Mutating a nanobody against a Hymenobacter STAS domain protein

The starting design is a nanobody modelled against a helical face of a STAS domain-containing protein from Hymenobacter.

Target: MIIFHELFPASYLLALAPAPTTTGEAELAAHLARACRSGKPAVWVDCRLLDSLSVTAAWLLWSCQQRLHRRKARLILCQVPTAVERTLQHTLAGTGTHLLIVPTLDDAAALL

Starting nanobody: QVQLVESGGGLVQAGGSLRLSCAASGFTSDDYYLWWYRQAPGKEREWVAAIDGLVGGTWYADSVKGRFTISRDNAKNTVYLQMNSLKPEDTAVYYCNVWLVEDDDTVSEYWGQGTQVTVSA

Predicted starting complex, target first:
Amino acid sequence: MIIFHELFPASYLLALAPAPTTTGEAELAAHLARACRSGKPAVWVDCRLLDSLSVTAAWLLWSCQQRLHRRKARLILCQVPTAVERTLQHTLAGTGTHLLIVPTLDDAAALL
Amino acid sequence: QVQLVESGGGLVQAGGSLRLSCAASGFTSDDYYLWWYRQAPGKEREWVAAIDGLVGGTWYADSVKGRFTISRDNAKNTVYLQMNSLKPEDTAVYYCNVWLVEDDDTVSEYWGQGTQVTVSA
């Protein structure tokens, strides 16, 4: 997984892209930790370029949401492909919580 | 120097219980992810359960949901895997794996040596 980031005044954006290598999950954990420690009131995850998501990555995203909730910040996923959304729903079904998914970055910005 | 030591494995009859421990030394931060993996003979290593050391969120593979419980005691720097209703297919070497979030926001990975769990019919 290739990960790009961008800082905005009220959010930390992560853009996720597929990579030919399979070792992206520890790298995702590092980028999510940086986003969580940034102090931003929101972390945005743009999934537009993904065709799939690993079960580990789904749990890392959920874990990031839990970490952000401790400081009343939000994780917002956007532009999530259907296959990725199915993986999120299946993986997280037993948690009693859901990730916040909106269609676009503009929709994520409107929630601030 | 970070070290992880698993313990609590052994031989148990089907339907029985075991409690595995993963004791960590060489770090005291709660900012980690801990994974339990298992590997049966002739099979690939598979993920079993995970815990977020900072917030305590837990997650389980479908094959162990409702039977296994992961928990932490950050004061003792130890994570536990309570295994109930054990089945012969749970027979494996169990490993703990830690992803430690460092102060510079990098992730360091550590593995324990493993502990054998054998479930007889």
């Amino acid at each position: 997984m290739i990960i790009f980031h961008e800082l905005f005044p009220a959010s930390y954006l992560l853009a996720l892209a597929p990579a030919p290598t399979t070792t992206g999950e520890a790298e995702l954990a590092a980028h999510l930790a940086r986003a969580c420690r940034s102090g931003k009131p929101a972390v945005w995850v743009d999934c537009r370029l993904l065709d799939s998501l690993s079960v580990t990555a789904a749990w890392l995203l959920w874990s990031c949401q839990q970490r952000l909730h401790r400081r009343k910040a939000r994780l917002i996923l956007c532009q999530v492909p259907t296959a990725v959304e199915r993986t999120l729903q299946h993986t997280l079904a037993g948690t009693g919580t859901h990730l916040l998914i909106v269609p676009t970055l503009d929709d994520a910005a409107a929630l601030l | 120097q970070v070290q992880l030591v698993e313990s609590g494995g052994g031989l148990v009859q089907a339907g029985g219980s075991l409690r595995l421990s993963c004791a960590a030394s060489g770090f005291t931060s709660d900012d980690y992810y801990l994974w339990w993996y298992r590997q049966a003979p002739g099979k690939e290593r598979e993920w079993v359960a995970a815990i977020d050391g900072l917030v305590g969120g837990t997650w389980y593979a479908d094959s162990v949901k409702g039977r296994f419980t992961i928990s932490r005691d950050n004061a003792k720097n130890t994570v536990y895997l309570q295994m109930n209703s054990l089945k012969p297919e749970d027979t494996a070497v169990y490993y703990c794996n830690v992803w430690l979030v460092e102060d510079d926001d990098t992730v360091s990975e550590y593995w324990g040596q493993g502990t054998q769990v054998t479930v007889s019919a």

Residues are numbered sequentially along each chain, without an antibody numbering scheme. The binder's CDR1 and CDR2 loops sit over target W59, L60, S63 and R67, while CDR3 runs along the stretch from target E25 to R37. The starting design is the first lead. Every structure and every change in binding here is a computational prediction, unconfirmed by measurement.

1. Problem: What happens when D52G removes an acidic side chain from CDR2? Solution: Predicted affinity decreases sharply. Binder D52 packs against target W59 and R67, hydrogen-bonds to S63 and forms a salt bridge with R67. Glycine can supply neither polar link, which probably explains why no reliable pose emerges.

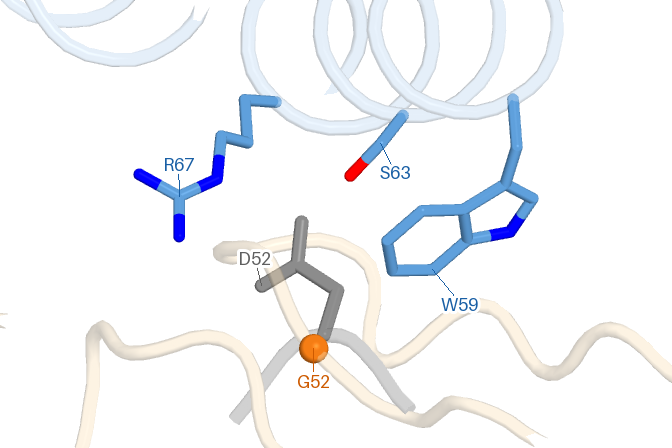
D52G, overlaid on the earlier pose beside target W59, S63 and R67, with the old side chain gray, the new residue orange and target residues blue. Throughout, dashed lines are the polar contacts of just the one model drawn; the text follows the consensus of the predictions, so the two can differ.

2. Problem: How does L54Y, an aromatic ring in CDR2, fare? Solution: It ranks worse. Like leucine, tyrosine packs on target R67 and hydrogen-bonds to R70 through the backbone. The ring finds no new partner, and binder W59 loses contact with target T56.

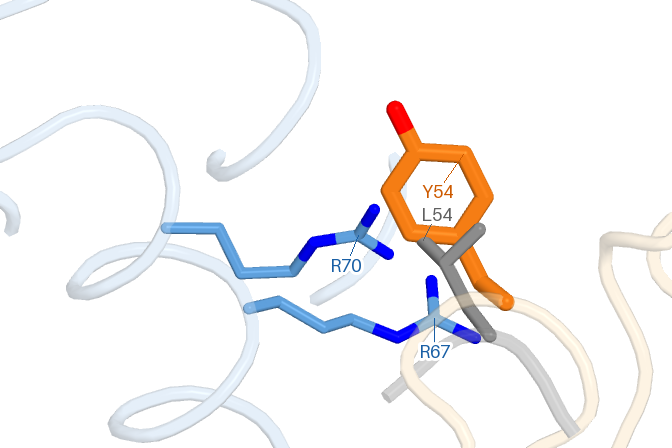
L54Y beside target R67 and R70.

3. Problem: What follows from two polar mutations, Y33D in CDR1 and L54N in CDR2? Solution: The variant scores far below the current lead and has no dependable pose. Binder Y33 normally lies against target W59, L60 and R67. Aspartate would put a charge on a largely nonpolar patch, though L54N may share responsibility.

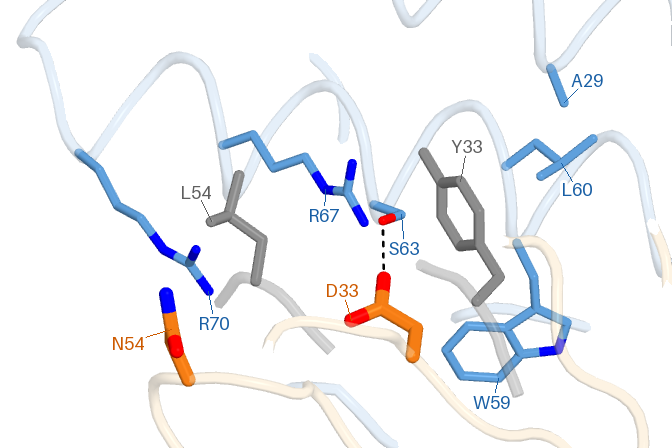
Y33D and L54N with target W59, L60, S63, R67 and R70.

4. Problem: What about Y32G in CDR1 with V107L in CDR3? Solution: The predicted loss is large, and the binder's placement becomes uncertain. Binder Y32 only grazes target R67, while V107 rests on target A29 and A30. Glycine might loosen CDR1, or leucine might fit poorly; the pair cannot tell us which.

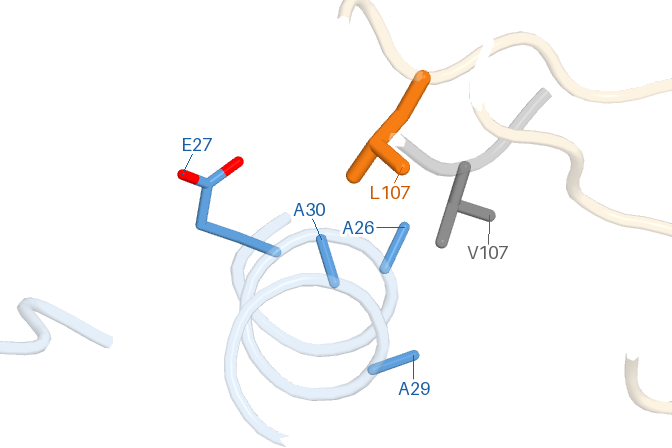
V107L, overlaid on the earlier pose near target A26, A29 and A30.

5. Problem: What does A50V, adding two methyl groups in CDR2, do? Solution: Predicted affinity is much lower. Binder A50 sits against the ring of target W59, and valine yields no trustworthy pose. There may be too little room for a branched side chain.

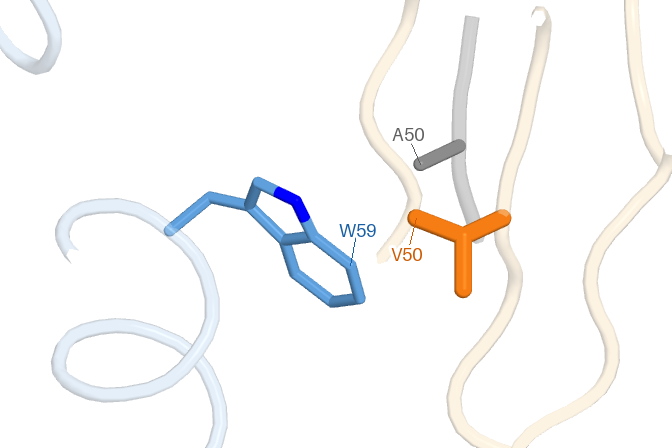
A50V beside target W59.

6. Problem: How do Y33T in CDR1 and W59H in CDR2 rank together? Solution: Far worse, with no convincing pose. Binder Y33 and W59 both touch the target's own W59, and binder W59 also covers target V55, T56 and T91. Shrinking both probably strips away nonpolar packing, but their shares are unknown.

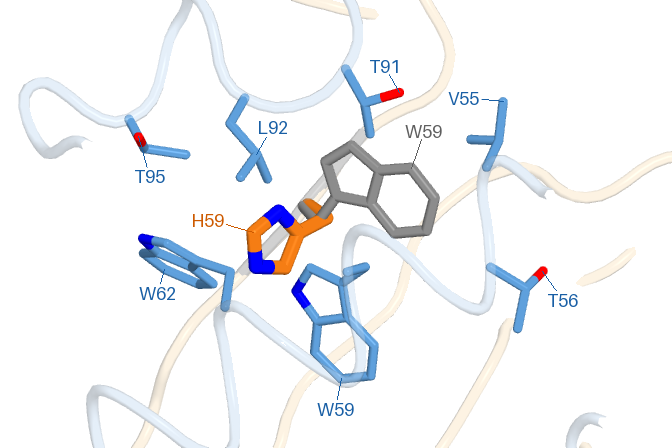
Binder W59H, overlaid on the earlier pose near target V55, T56, W59 and T91.

7. Problem: What if L54N is paired with D105N in CDR3? Solution: Predicted affinity decreases. Binder N54 adds a hydrogen bond to target R70, N105 trades a salt bridge with target R37 for a hydrogen bond, and binder W59 leaves target T56. Neither mutation is isolated. Since L54N still permits a pose here, Y33D becomes the likelier cause in variant 3.

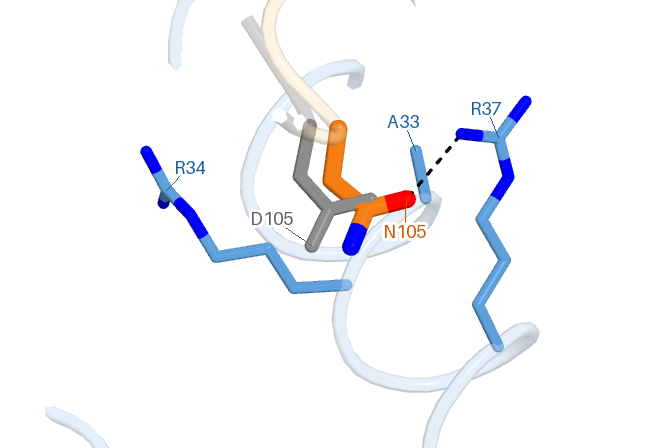
D105N beside target A33, R34 and R37.

8. Problem: What comes of trimming a CDR3 valine with V101A? Solution: A large predicted loss. Binder V101 packs on target A33, whereas alanine merely brushes R37. Binder Y33 gains target S63, but E102 loses its backbone hydrogen bond to target R37, and D52 and W59 each lose packing. Valine seems to help seat the loop.

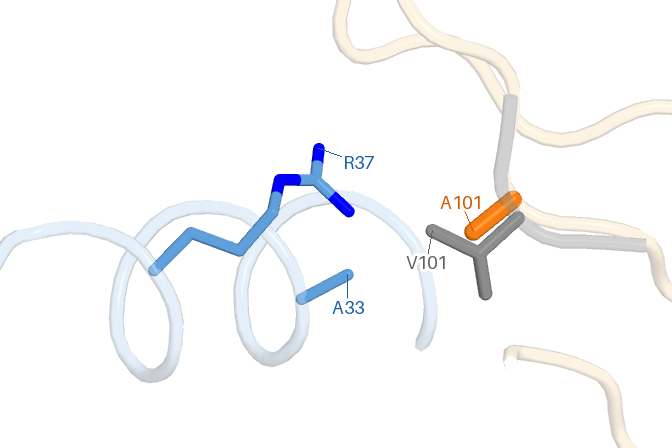
V101A beside target A33 and R37.

9. Problem: How does A50Y compare with the current lead? Solution: It scores far below it. Tyrosine touches target W59 and adds a hydrogen bond to S63, yet binder Y33 and D52 both lose target W59, and binder W59 loses T56. Together with A50V, this suggests that bulk here crowds out neighbouring contacts.

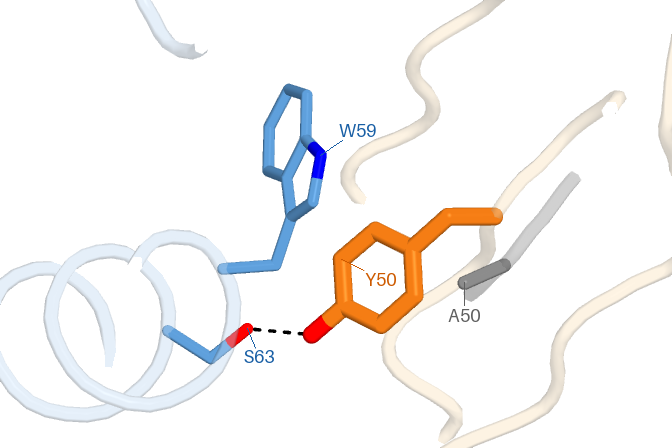
A50Y beside target W59 and S63.

10. Problem: What happens when D105G removes an acidic side chain from CDR3? Solution: Predicted affinity increases, and this becomes the current lead. Binder position 105 gives up packing on target R34 and its salt bridge with R37, and binder W59 loses target V55 and T56. However, binder D103 gains a backbone hydrogen bond to R37. Glycine may let the loop settle differently, though contacts alone do not explain the gain.

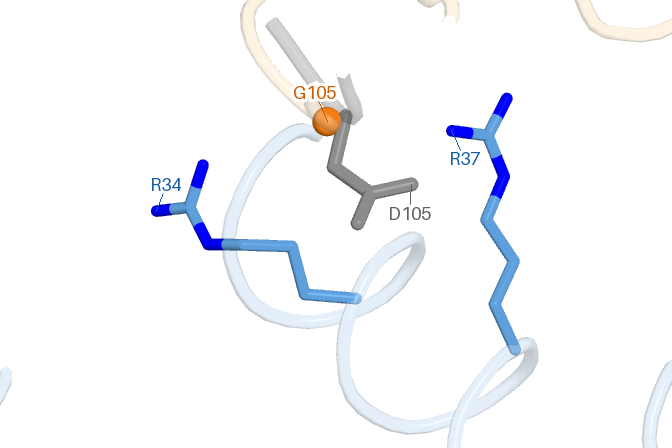
D105G beside target R34 and R37.

11. Problem: With D105G carried forward, what does W99L in CDR3 do? Solution: It ranks worse. Tryptophan spans target E25, A26 and A29, while leucine reaches only A26. Binder Y33 and W47 pick up contacts and binder V55 loses one. The broad ring apparently covers this shallow, alanine-rich surface better.

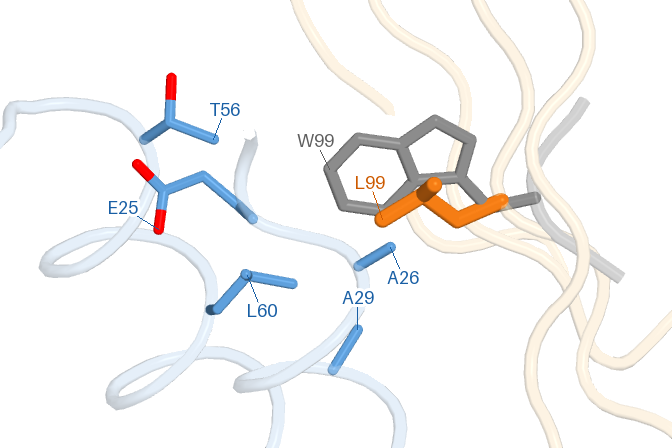
W99L with target E25, A26 and A29.

12. Problem: What is the effect of Y33F, which removes a hydroxyl? Solution: Predicted affinity is about the same, and the current lead stays. Phenylalanine keeps target L60 and R67 and exchanges S63 for W59. The hydroxyl appears dispensable.

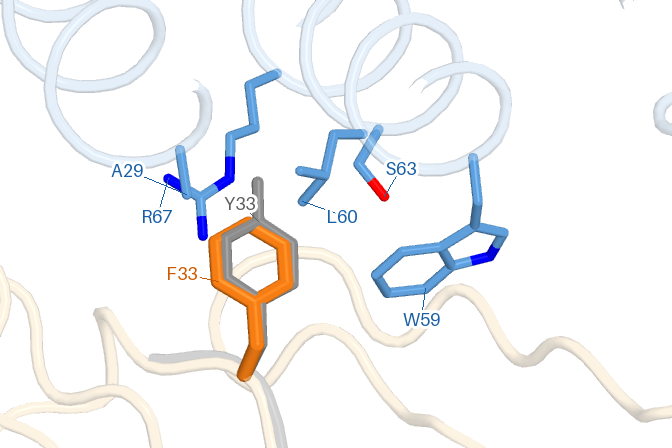
Y33F with target W59, L60, S63 and R67.

13. Problem: And Y33H, a smaller, more polar ring? Solution: Predicted affinity is lower. Histidine packs on target W59 and L60 but no longer on S63 or R67, while other binder contacts shuffle. Tyrosine and phenylalanine both reach R67, so a larger ring lying against that arginine plausibly matters.

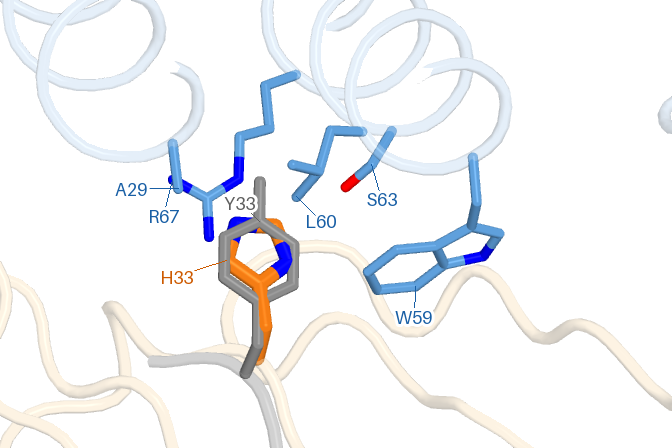
Y33H with target W59, L60, S63 and R67.

14. Problem: How do V101I and V107I, each adding one carbon to CDR3, fare together? Solution: They bring a predicted gain and join D105G in the current lead. Binder I101 retains target A33 and a backbone hydrogen bond to R37, while I107 adds A26 to A29 and A30. Fuller coverage of these alanines is a reasonable explanation, although neither mutation is tested alone.

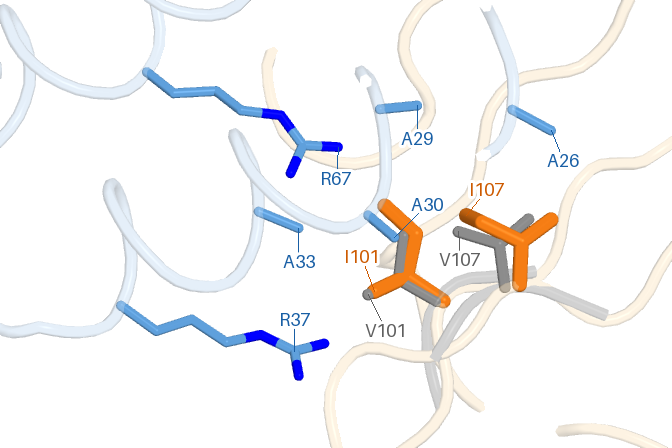
V101I and V107I with target A26, A29, A30, A33 and R37.

15. Problem: What about Y33L with D104P in CDR3? Solution: Predicted affinity decreases steeply, and no credible pose remains. Leucine removes the binder ring that lies on target L60, S63 and R67. Binder D104 hardly reaches target R34 and R37, but proline could distort its loop. Either mutation could be responsible.

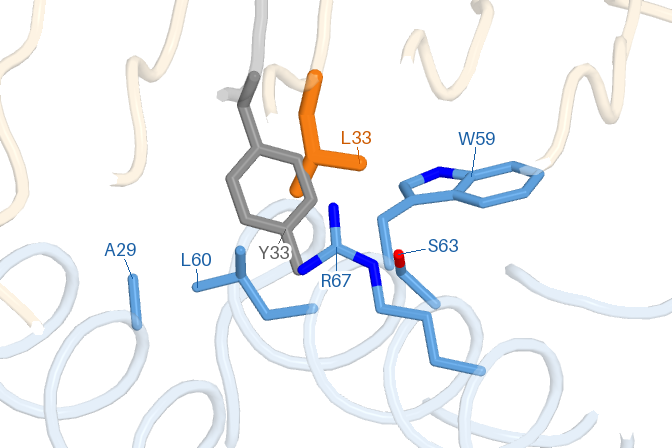
Y33L with target W59, L60, S63 and R67.

16. Problem: What do V55A and G57N do in CDR2? Solution: The variant ranks about level with the current lead and is not carried forward. Binder A55 keeps target Q66 and R67 but loses R70. Binder N57 packs on target W62 and Q66 and hydrogen-bonds to S63, and D52 gains packing on R67. These changes may offset one another.

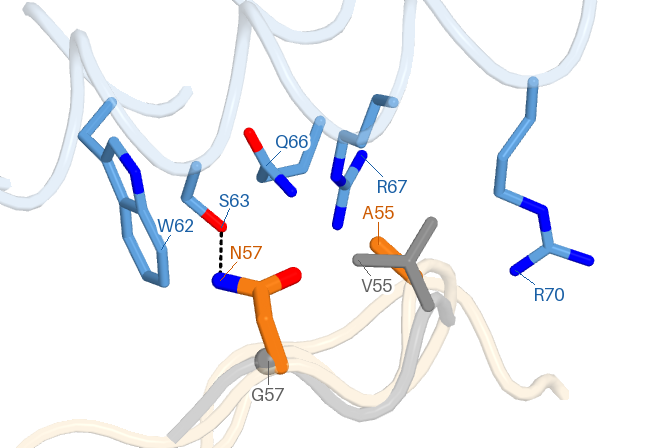
V55A and G57N with target W62, S63, Q66, R67 and R70.

The best design is variant 14, carrying V101I, D105G and V107I. Its predicted affinity is far higher than the starting design's, and its interface is modelled with confidence.

Final nanobody: QVQLVESGGGLVQAGGSLRLSCAASGFTSDDYYLWWYRQAPGKEREWVAAIDGLVGGTWYADSVKGRFTISRDNAKNTVYLQMNSLKPEDTAVYYCNVWLIEDDGTISEYWGQGTQVTVSA

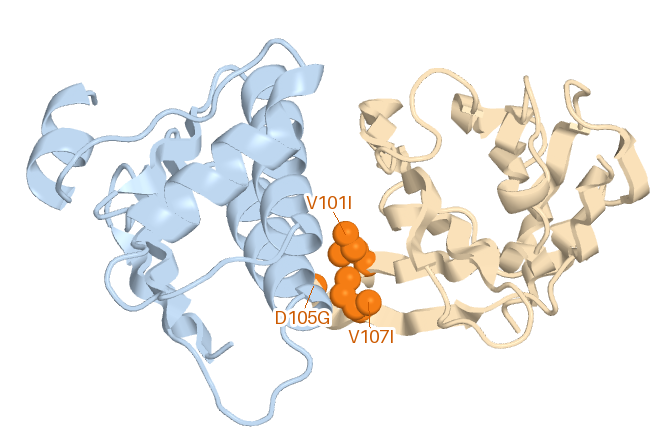
The final complex, with the target pale blue, the binder pale orange and side chains that differ from the start as orange spheres.

So what does this target want? Around target S63 and R67, the predictions favor aspartate at binder position 52 for its hydrogen bond and salt bridge, tyrosine or phenylalanine at 33, alanine at 50 beside target W59, and leucine over tyrosine at 54. Along target A26 to A33, they favor tryptophan at binder 99 and branched nonpolar side chains at 101 and 107, with the isoleucine pair ranking best. Target R37 is held by backbone hydrogen bonds from binder 101 to 103 and a salt bridge from the unmutated D31, while glycine is preferred to aspartate at 105.

The predictions argue against enlarging binder position 50, shrinking 99 or 101, and giving up the acid at 52 or the large ring at 33. They also caution against judging a mutation by one polar contact: A50Y adds a hydrogen bond and ranks far worse, while D105G removes a salt bridge and ranks better.